The target is a cystatin-B-like protein from Engraulis encrasicolus.

Target sequence (residues cited without a prefix): MAGGLGNVQDVTADIEAFCKEVKSTVEKHANKAYDVYTPKAFREQVVAGSNYFVKVHVGGEEYIHLRLFQDLPCNGGKREVHSLATNKTAADEILYF

Starting antibody Fv (heavy chain H: and light chain L:, each numbered sequentially): VH: EVQLVESGGGLVQPGGSLRLSCAASGFDIYYSEIHWVRQAPGKGLEWVGWILSLVGDTDYADSVKGRFTISADTSKNTAYLQMNSLRAEDTAVYYCARGPGSLDYWGQGTLVTVSS VL: DIQMTQSPSSLSASVGDRVTITCRASQDIFITLAWYQQKPGKAPKLLIYSASTLESGVPSRFSGSGSGTDFTLTISSLQPEDFATYYCQQYKSSLYTFGQGTKVEIK

In silico complex, binder last:
Amino acid sequence: MAGGLGNVQDVTADIEAFCKEVKSTVEKHANKAYDVYTPKAFREQVVAGSNYFVKVHVGGEEYIHLRLFQDLPCNGGKREVHSLATNKTAADEILYF
Amino acid sequence: EVQLVESGGGLVQPGGSLRLSCAASGFDIYYSEIHWVRQAPGKGLEWVGWILSLVGDTDYADSVKGRFTISADTSKNTAYLQMNSLRAEDTAVYYCARGPGSLDYWGQGTLVTVSS
Amino acid sequence: DIQMTQSPSSLSASVGDRVTITCRASQDIFITLAWYQQKPGKAPKLLIYSASTLESGVPSRFSGSGSGTDFTLTISSLQPEDFATYYCQQYKSSLYTFGQGTKVEIK
């Protein structure tokens, strides 16, 4: 595994925008519409670019985690969603997935 | 423009060794994943392994682990595949390709033939 | 390891036909799936990544769909230059794996 996961960070404007950009893809895979979809925290893993592991509140006590990939600007700067974990809680730690 | 050029293929006897080169241009391999993928004659694609020099990380397919080593010389913008203890089933065209994620640029390949 | 199984292994088709190739992963890979085209004697060429995103310069007759374990590459109207072998590949894991390939031949 390239690089370790960094410390938990508060959501930034960039992370919030990234999560919003991929919302429809997340909903399609989950087969569920999320009326509540609020990123709460993330951790970063340095790769060729970055992987962001984002905790997202989706209503009530339900959370999901996303793995978002940001490529380096010199490689074209692609932004992709690479993984989704559902059925999480507020207490669940952000871990590699 | 991005380019990858493999070299160093040839005929080698079983048990022998060979080092392949992947010369990159148009990007800095220090910041990129370089993958090796091989294709035996008339067969499909088989992933071999990868390197990311930025964090000093490599990984390998089980079929080659312990026999093959991937390295890079970033001052020459070149990755290497060191192949030891070669077997007949290692006969293939060897490609290098750029990640991460999908493999967006590929070299033309270099043929390695392992035969007595 | 995540195993990738393509179907069919080969098919014959005519120019203008709609062609569908499927790829199944042995476990959930979300959308981390790429499709490649390879012509004899040439390196593979990336067509689609993230299951459905066309790589720049790829004709719009190619499309990809699916998520989870089941994925499809569709060629809406087959052209003479599309006779080739097609591979799917997962990149969910750092240990990449390819499907065995699907050869598309002239009927």

All structures and binding outcomes here are computed predictions, not measurements.

## Variant 1

Does predicted binding go up, go down or stay flat after H:S32F, H:V55Y and H:P100N?

It goes down. In the starting design, H:Ser32 hydrogen-bonds to Asn75, H:Val55 grazes Ala2 and Val46, and H:Pro100 rests on Phe69. The variant cannot be placed reliably on the target, and no single substitution can take the blame. The starting design remains the current lead.

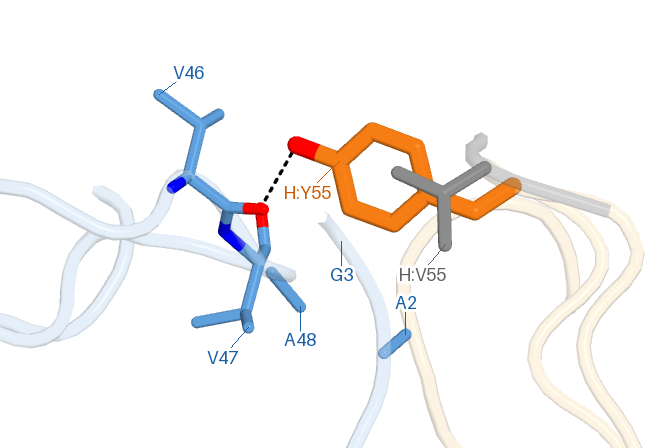
H:V55Y near Ala2, Val46 and Val47, with the old side chain gray, the new one orange and target residues blue. Throughout, dashed lines are the polar contacts of just the one model drawn; the text counts only contacts that most of the models share.

## Variant 2

Is L:F30L expected to enhance or reduce affinity?

It is expected to reduce it. L:Phe30, in CDR-L1, lies against helix residue His29 and the strand from Val81 to Leu84. Leucine's contacts are uncertain, but it is probably too small to cover this patch as a flat ring does.

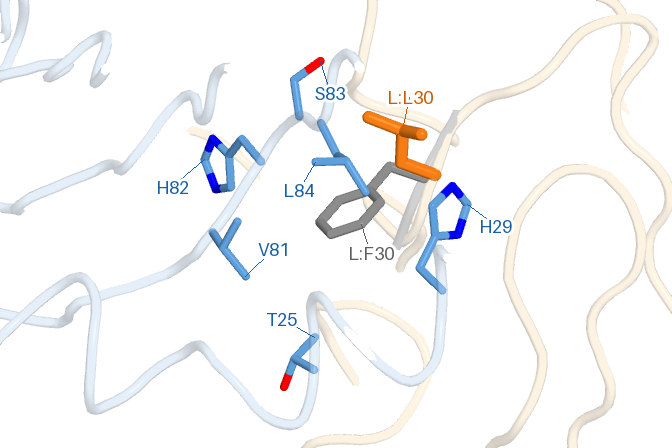
L:F30L laid onto the earlier pose, near His29 and Val81 to Leu84.

## Variant 3

Is L:E55D bad news for binding?

Yes, predicted binding suffers. L:Glu55, in CDR-L2, forms a salt bridge with Lys78. Aspartate keeps the charge but is one carbon shorter, so it may struggle to reach, though there is no dependable structure to confirm this.

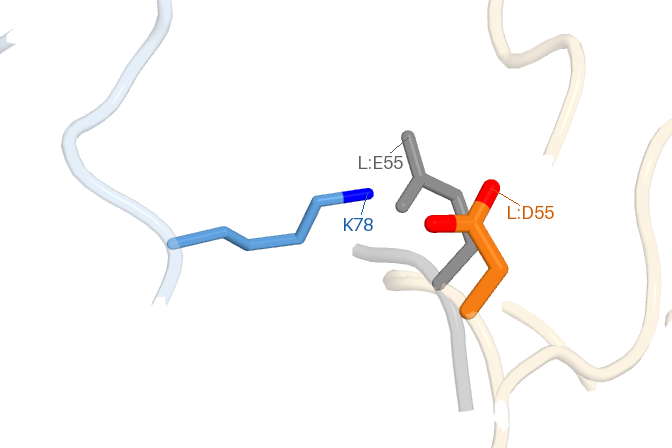
L:E55D beside Lys78.

## Variant 4

Does the L:K92Q variant gain or lose affinity for the target?

It gains predicted affinity and becomes the current lead. L:Lys92, in CDR-L3, hydrogen-bonds to Ser83 and makes a backbone hydrogen bond with Arg67, but also holds a positive charge near that arginine. Glutamine only brushes Arg67, His82 and Ser83, while L:Tyr91 gains a hydrogen bond to Glu80. Relief from charge repulsion plausibly outweighs the lost bonds.

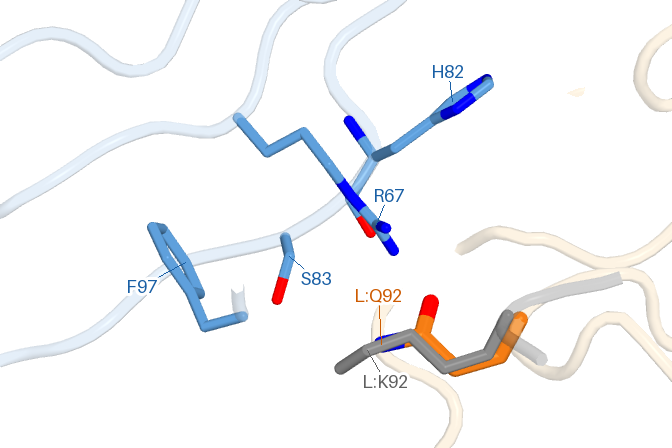
L:K92Q near Arg67, His82 and Ser83.

## Variant 5

Suppose H:S32Y is swapped in. Would that be an upgrade for binding?

No, it is predicted to be a large downgrade. The small H:Ser32, in CDR-H1, hydrogen-bonds to Asn75. Tyrosine also has a hydroxyl, but at the end of a bulky ring. Crowding against the target loop is a possible cause, although the variant's placement is unresolved.

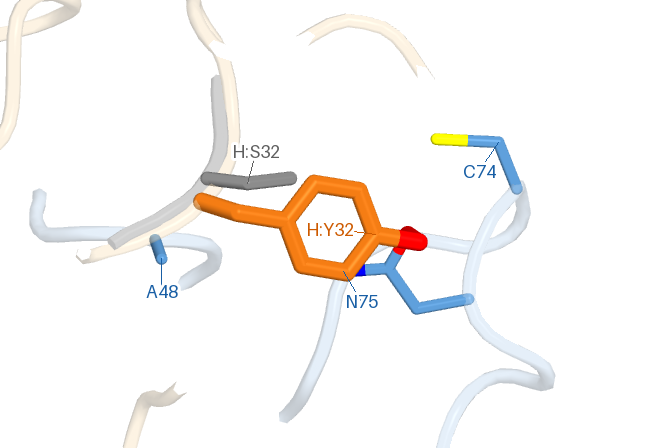
H:S32Y near Ala48, Cys74 and Asn75.

## Variant 6

How does L:F30K change binding?

It sharply erodes predicted binding. The ring covering His29 and Val81 to Leu84 gives way to a flexible, charged chain, and no convincing complex emerges. Since leucine also falls short, this patch seems to prefer a broad aromatic surface.

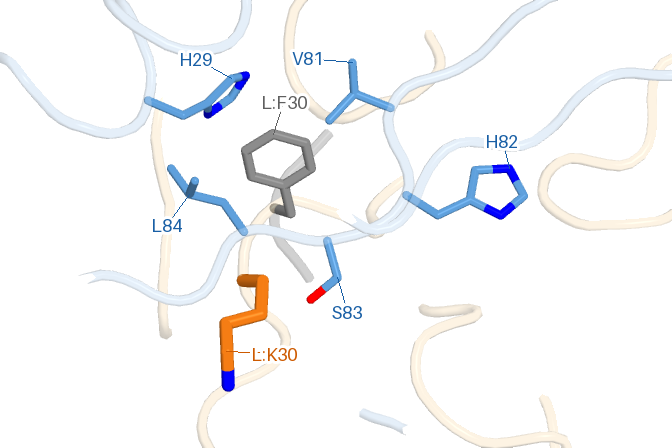
L:F30K near His29 and Val81 to Leu84.

## Variant 7

Up, down or flat: where does binding go with H:S32F, H:P100V and L:Q92H?

Far down, by prediction. In the current lead, H:Ser32 bonds to Asn75, H:Pro100 sits against Ala48 and Phe69, and L:Gln92 makes only glancing contact. The new contacts cannot be established. A ring at position H:32 is a suspect, given the result for H:S32Y alone, but the other substitutions may contribute.

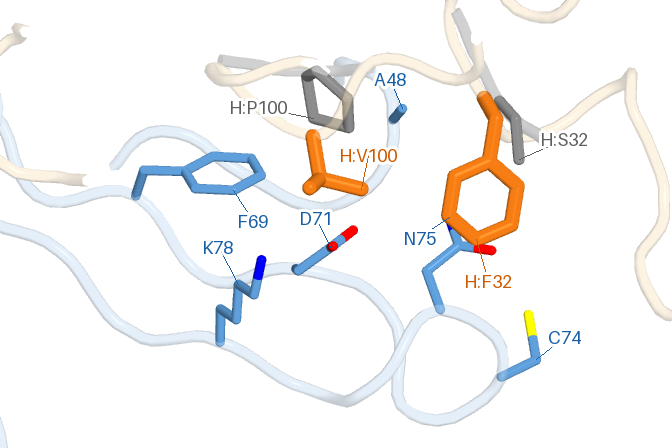
H:P100V and H:S32F laid onto the earlier pose, near Ala48, Phe69 and Asn75.

## Variant 8

Should we expect L:T32Y to enhance affinity or reduce it?

Expect a large reduction. L:Thr32, in CDR-L1, fits against His82. Tyrosine may need more room than this spot offers, though without a trustworthy bound structure that remains an inference.

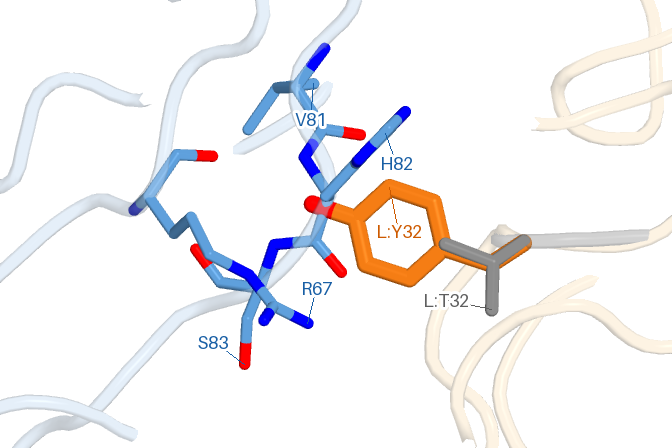
L:T32Y laid onto the earlier pose, near Arg67 and His82.

## Variant 9

Are H:P100T, L:I31F and L:Y91F together bad news for binding?

Yes, modelled binding suffers badly. Beforehand, H:Pro100 contacts Ala48 and Phe69, L:Ile31 contacts Thr25, and L:Tyr91 leans on His82 while hydrogen-bonding to Glu80. The substitutions remove proline's rigidity, add bulk beside the helix and delete tyrosine's hydroxyl. Any of these could matter, and the variant's orientation is too uncertain to say which.

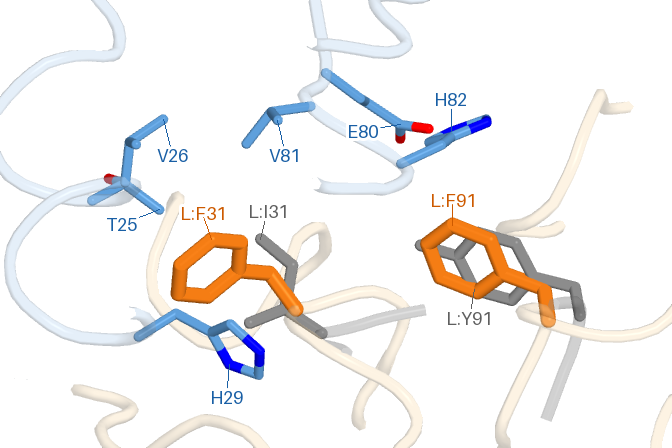
L:I31F and L:Y91F near Thr25, Glu80 and His82.

## Variant 10

Does H:G101L gain affinity or lose it?

It gains a great deal of predicted affinity and becomes the current lead, with L:K92Q retained. H:Gly101, in CDR-H3, has no consistent contact, whereas leucine packs against Phe69 and Glu80, probably filling an empty space with nonpolar surface.

Elsewhere, backbone hydrogen bonds appear between H:Tyr31 and Asn75 and between L:Tyr91 and His82, and L:Gln92 bonds to Ser83. The gain comes even though H:Ser32 and H:Arg98 loosen their hold on Asn75, and H:Pro100 on Ala48.

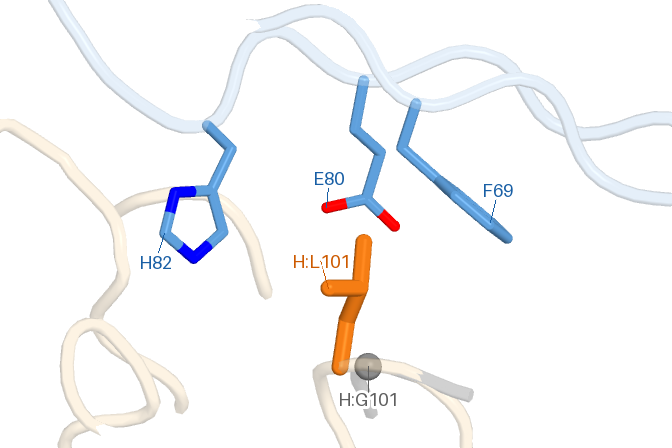
H:G101L near Phe69, Glu80 and His82.

## Variant 11

Suppose H:Y31L, H:L54R and H:L101I go in together. Is that an upgrade?

Yes, a predicted upgrade, and all three pass into the current lead. H:Leu31 keeps tyrosine's contact with Leu72 and the backbone bond with Asn75. In CDR-H2, where H:Leu54 only skims Val47 and Ala48, arginine lies along Val46 and hydrogen-bonds to the Val47 backbone. H:Ile101 keeps Phe69 and Glu80 and also reaches Lys78.

H:Asp104 gains a salt bridge with Lys78, and H:Ser32 and H:Pro100 recover their lost contacts. Some light-chain contacts go, including the L:Tyr91 backbone bond with His82. No substitution can be credited alone.

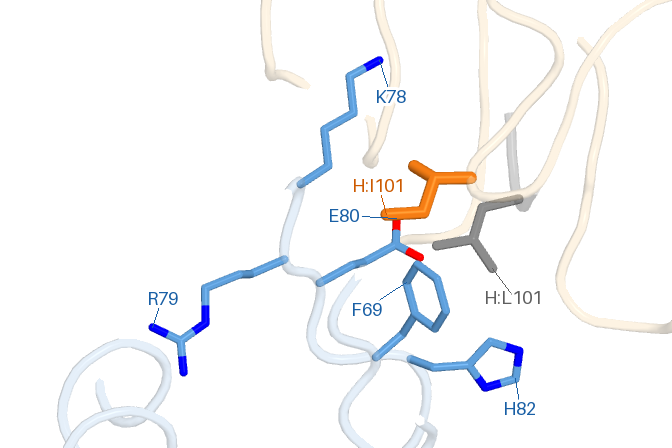
H:L101I near Phe69, Lys78 and Glu80.

## Variant 12

Briefly, what do H:L52W, H:R98N and L:Q92T do to binding?

They severely erode computed binding. H:Trp52 keeps leucine's contacts with Val47 and Ala48 and adds Ala2, while position H:98 stays marginal to Asn75. L:Thr92 keeps the backbone bond with His82 but loses glutamine's packing there and its bond to Ser83.

H:Ser32 also loses its bond to Asn75, and H:Arg54 its grip on Val46 and Val47. The bulky tryptophan may displace its neighbours, but its effect is not isolated.

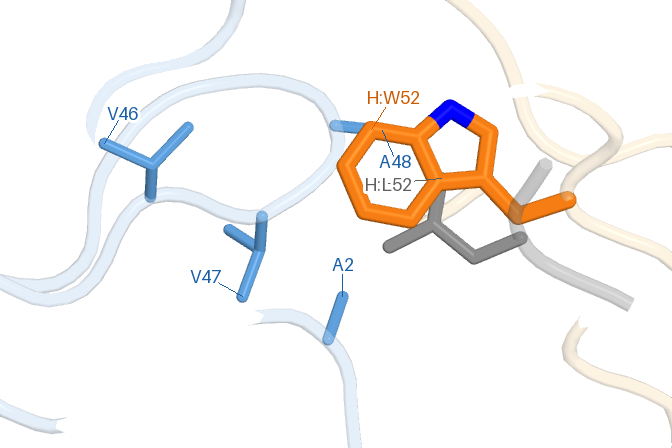
H:L52W near Ala2 and Val46 to Ala48.

## Variant 13

Is binding up, down or flat after L:S50Y?

Predicted binding is steeply down. L:Ser50, in CDR-L2, both touches and hydrogen-bonds to Glu80, and tyrosine keeps only the packing. Also lost are the contacts of H:Ile101 with Glu80 and L:Phe30 with Thr25, and the H:Asp104 salt bridge. The ring seems to unsettle a closely fitted region.

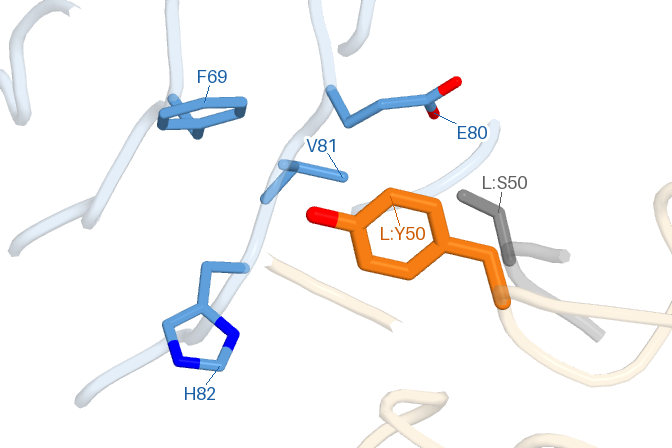
L:S50Y near Phe69, Glu80 and His82.

## Variant 14

Is H:L31R expected to be affinity-enhancing or affinity-reducing?

It is expected to be reducing. Arginine preserves the Leu72 contact and the backbone bond with Asn75, and H:Arg98 even gains packing and a hydrogen bond at Asn75. The contacts do not explain the decline.

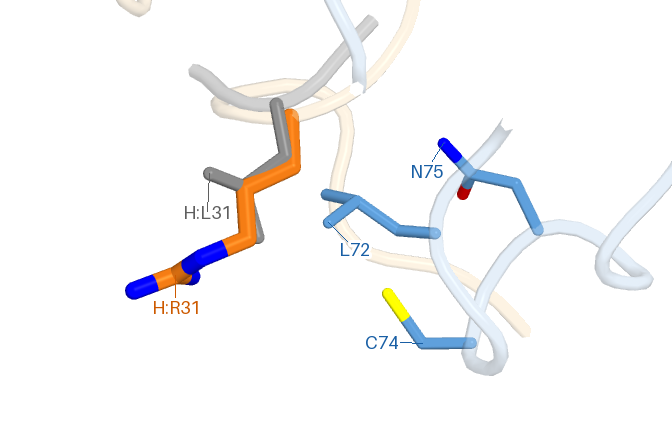
H:L31R near Leu72, Cys74 and Asn75.

## Variant 15

Is the combination of H:L31Y, H:I101G and L:Q92H bad news?

Yes, predicted binding suffers greatly. H:Tyr31 keeps leucine's contacts and adds Cys74, but H:Gly101 gives up the packing against Phe69, Lys78 and Glu80. L:His92 trades His82 and Ser83 for a backbone bond with Arg67. The hydrogen bonds from H:Ser32 and H:Arg54 and the H:Asp104 salt bridge also disappear. Given variant 10, losing the side chain at H:101 is probably a major cause.

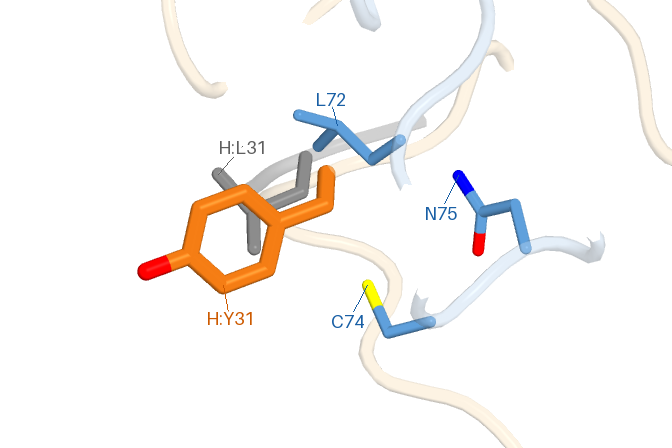
H:L31Y near Leu72, Cys74 and Asn75.

## Variant 16

Does the H:R54K variant gain or lose affinity?

Neither: predicted affinity is about the same, and the current lead keeps arginine. Lysine merely grazes Val46 to Ala48, without arginine's packing or its bond to the Val47 backbone. H:Pro100 shifts from Ala48 to Asp71, H:Asp57 leaves Met1, and L:Gln92 gains a hydrogen bond to His82. Either arginine's contacts matter little or the new ones compensate.

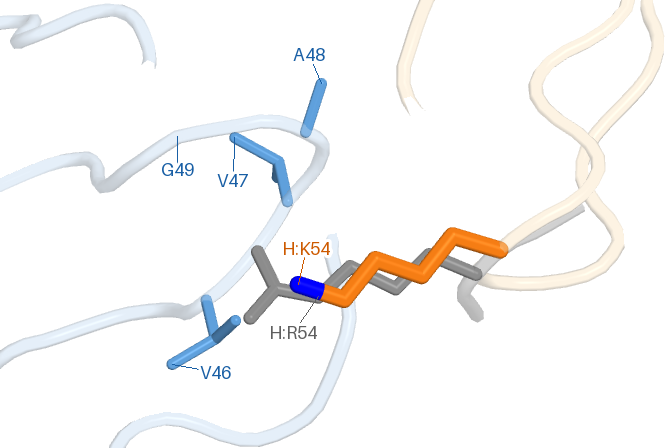
H:R54K near Val46, Val47 and Ala48.

## What the predictions favor

The best design overall is variant 11, which carries H:Y31L, H:L54R, H:G101I and L:K92Q relative to the start. Its predicted binding is far better, and its interface is modelled with confidence.

Final sequence: VH: EVQLVESGGGLVQPGGSLRLSCAASGFDIYLSEIHWVRQAPGKGLEWVGWILSRVGDTDYADSVKGRFTISADTSKNTAYLQMNSLRAEDTAVYYCARGPISLDYWGQGTLVTVSS VL: DIQMTQSPSSLSASVGDRVTITCRASQDIFITLAWYQQKPGKAPKLLIYSASTLESGVPSRFSGSGSGTDFTLTISSLQPEDFATYYCQQYQSSLYTFGQGTKVEIK

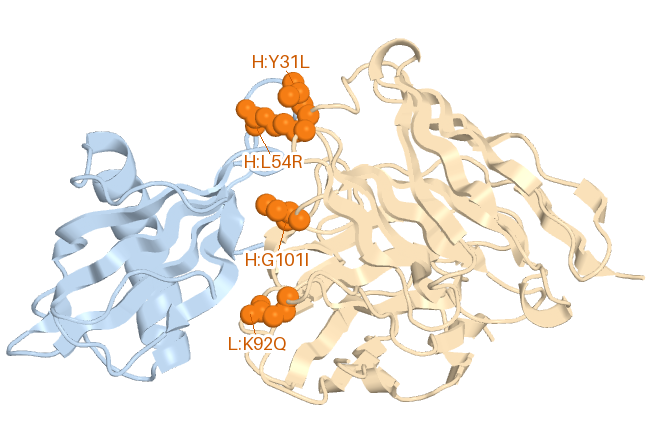
The final complex, with the target pale blue, the binder pale orange and side chains that differ from the start as orange spheres.

The predictions favor a branched hydrophobic residue at H:101, packed against Phe69 and Glu80 next to H:Pro100, and an aromatic ring at L:30 spanning the helix at Thr25 and His29 and the strand at Val81 to Ser83. At L:92 they favor neutral glutamine, which engages His82 and Ser83.

Polar contacts surround this packing. L:Glu55 and H:Asp104 pair with Lys78, L:Ser50 and L:Tyr91 bond to Glu80, and H:Ser32 bonds to Asn75. Along the target's loops, H:Leu31 covers Leu72 and H:Leu52 covers Val47 and Ala48, while H:54 accepts arginine or lysine about equally.

The predictions disfavor tyrosine in place of the small residues at H:32, L:32 and L:50, leucine or lysine at L:30, and glycine at H:101. They also argue against shortening the acid at L:55, placing arginine at H:31, or leaving a lysine at L:92 beside Arg67.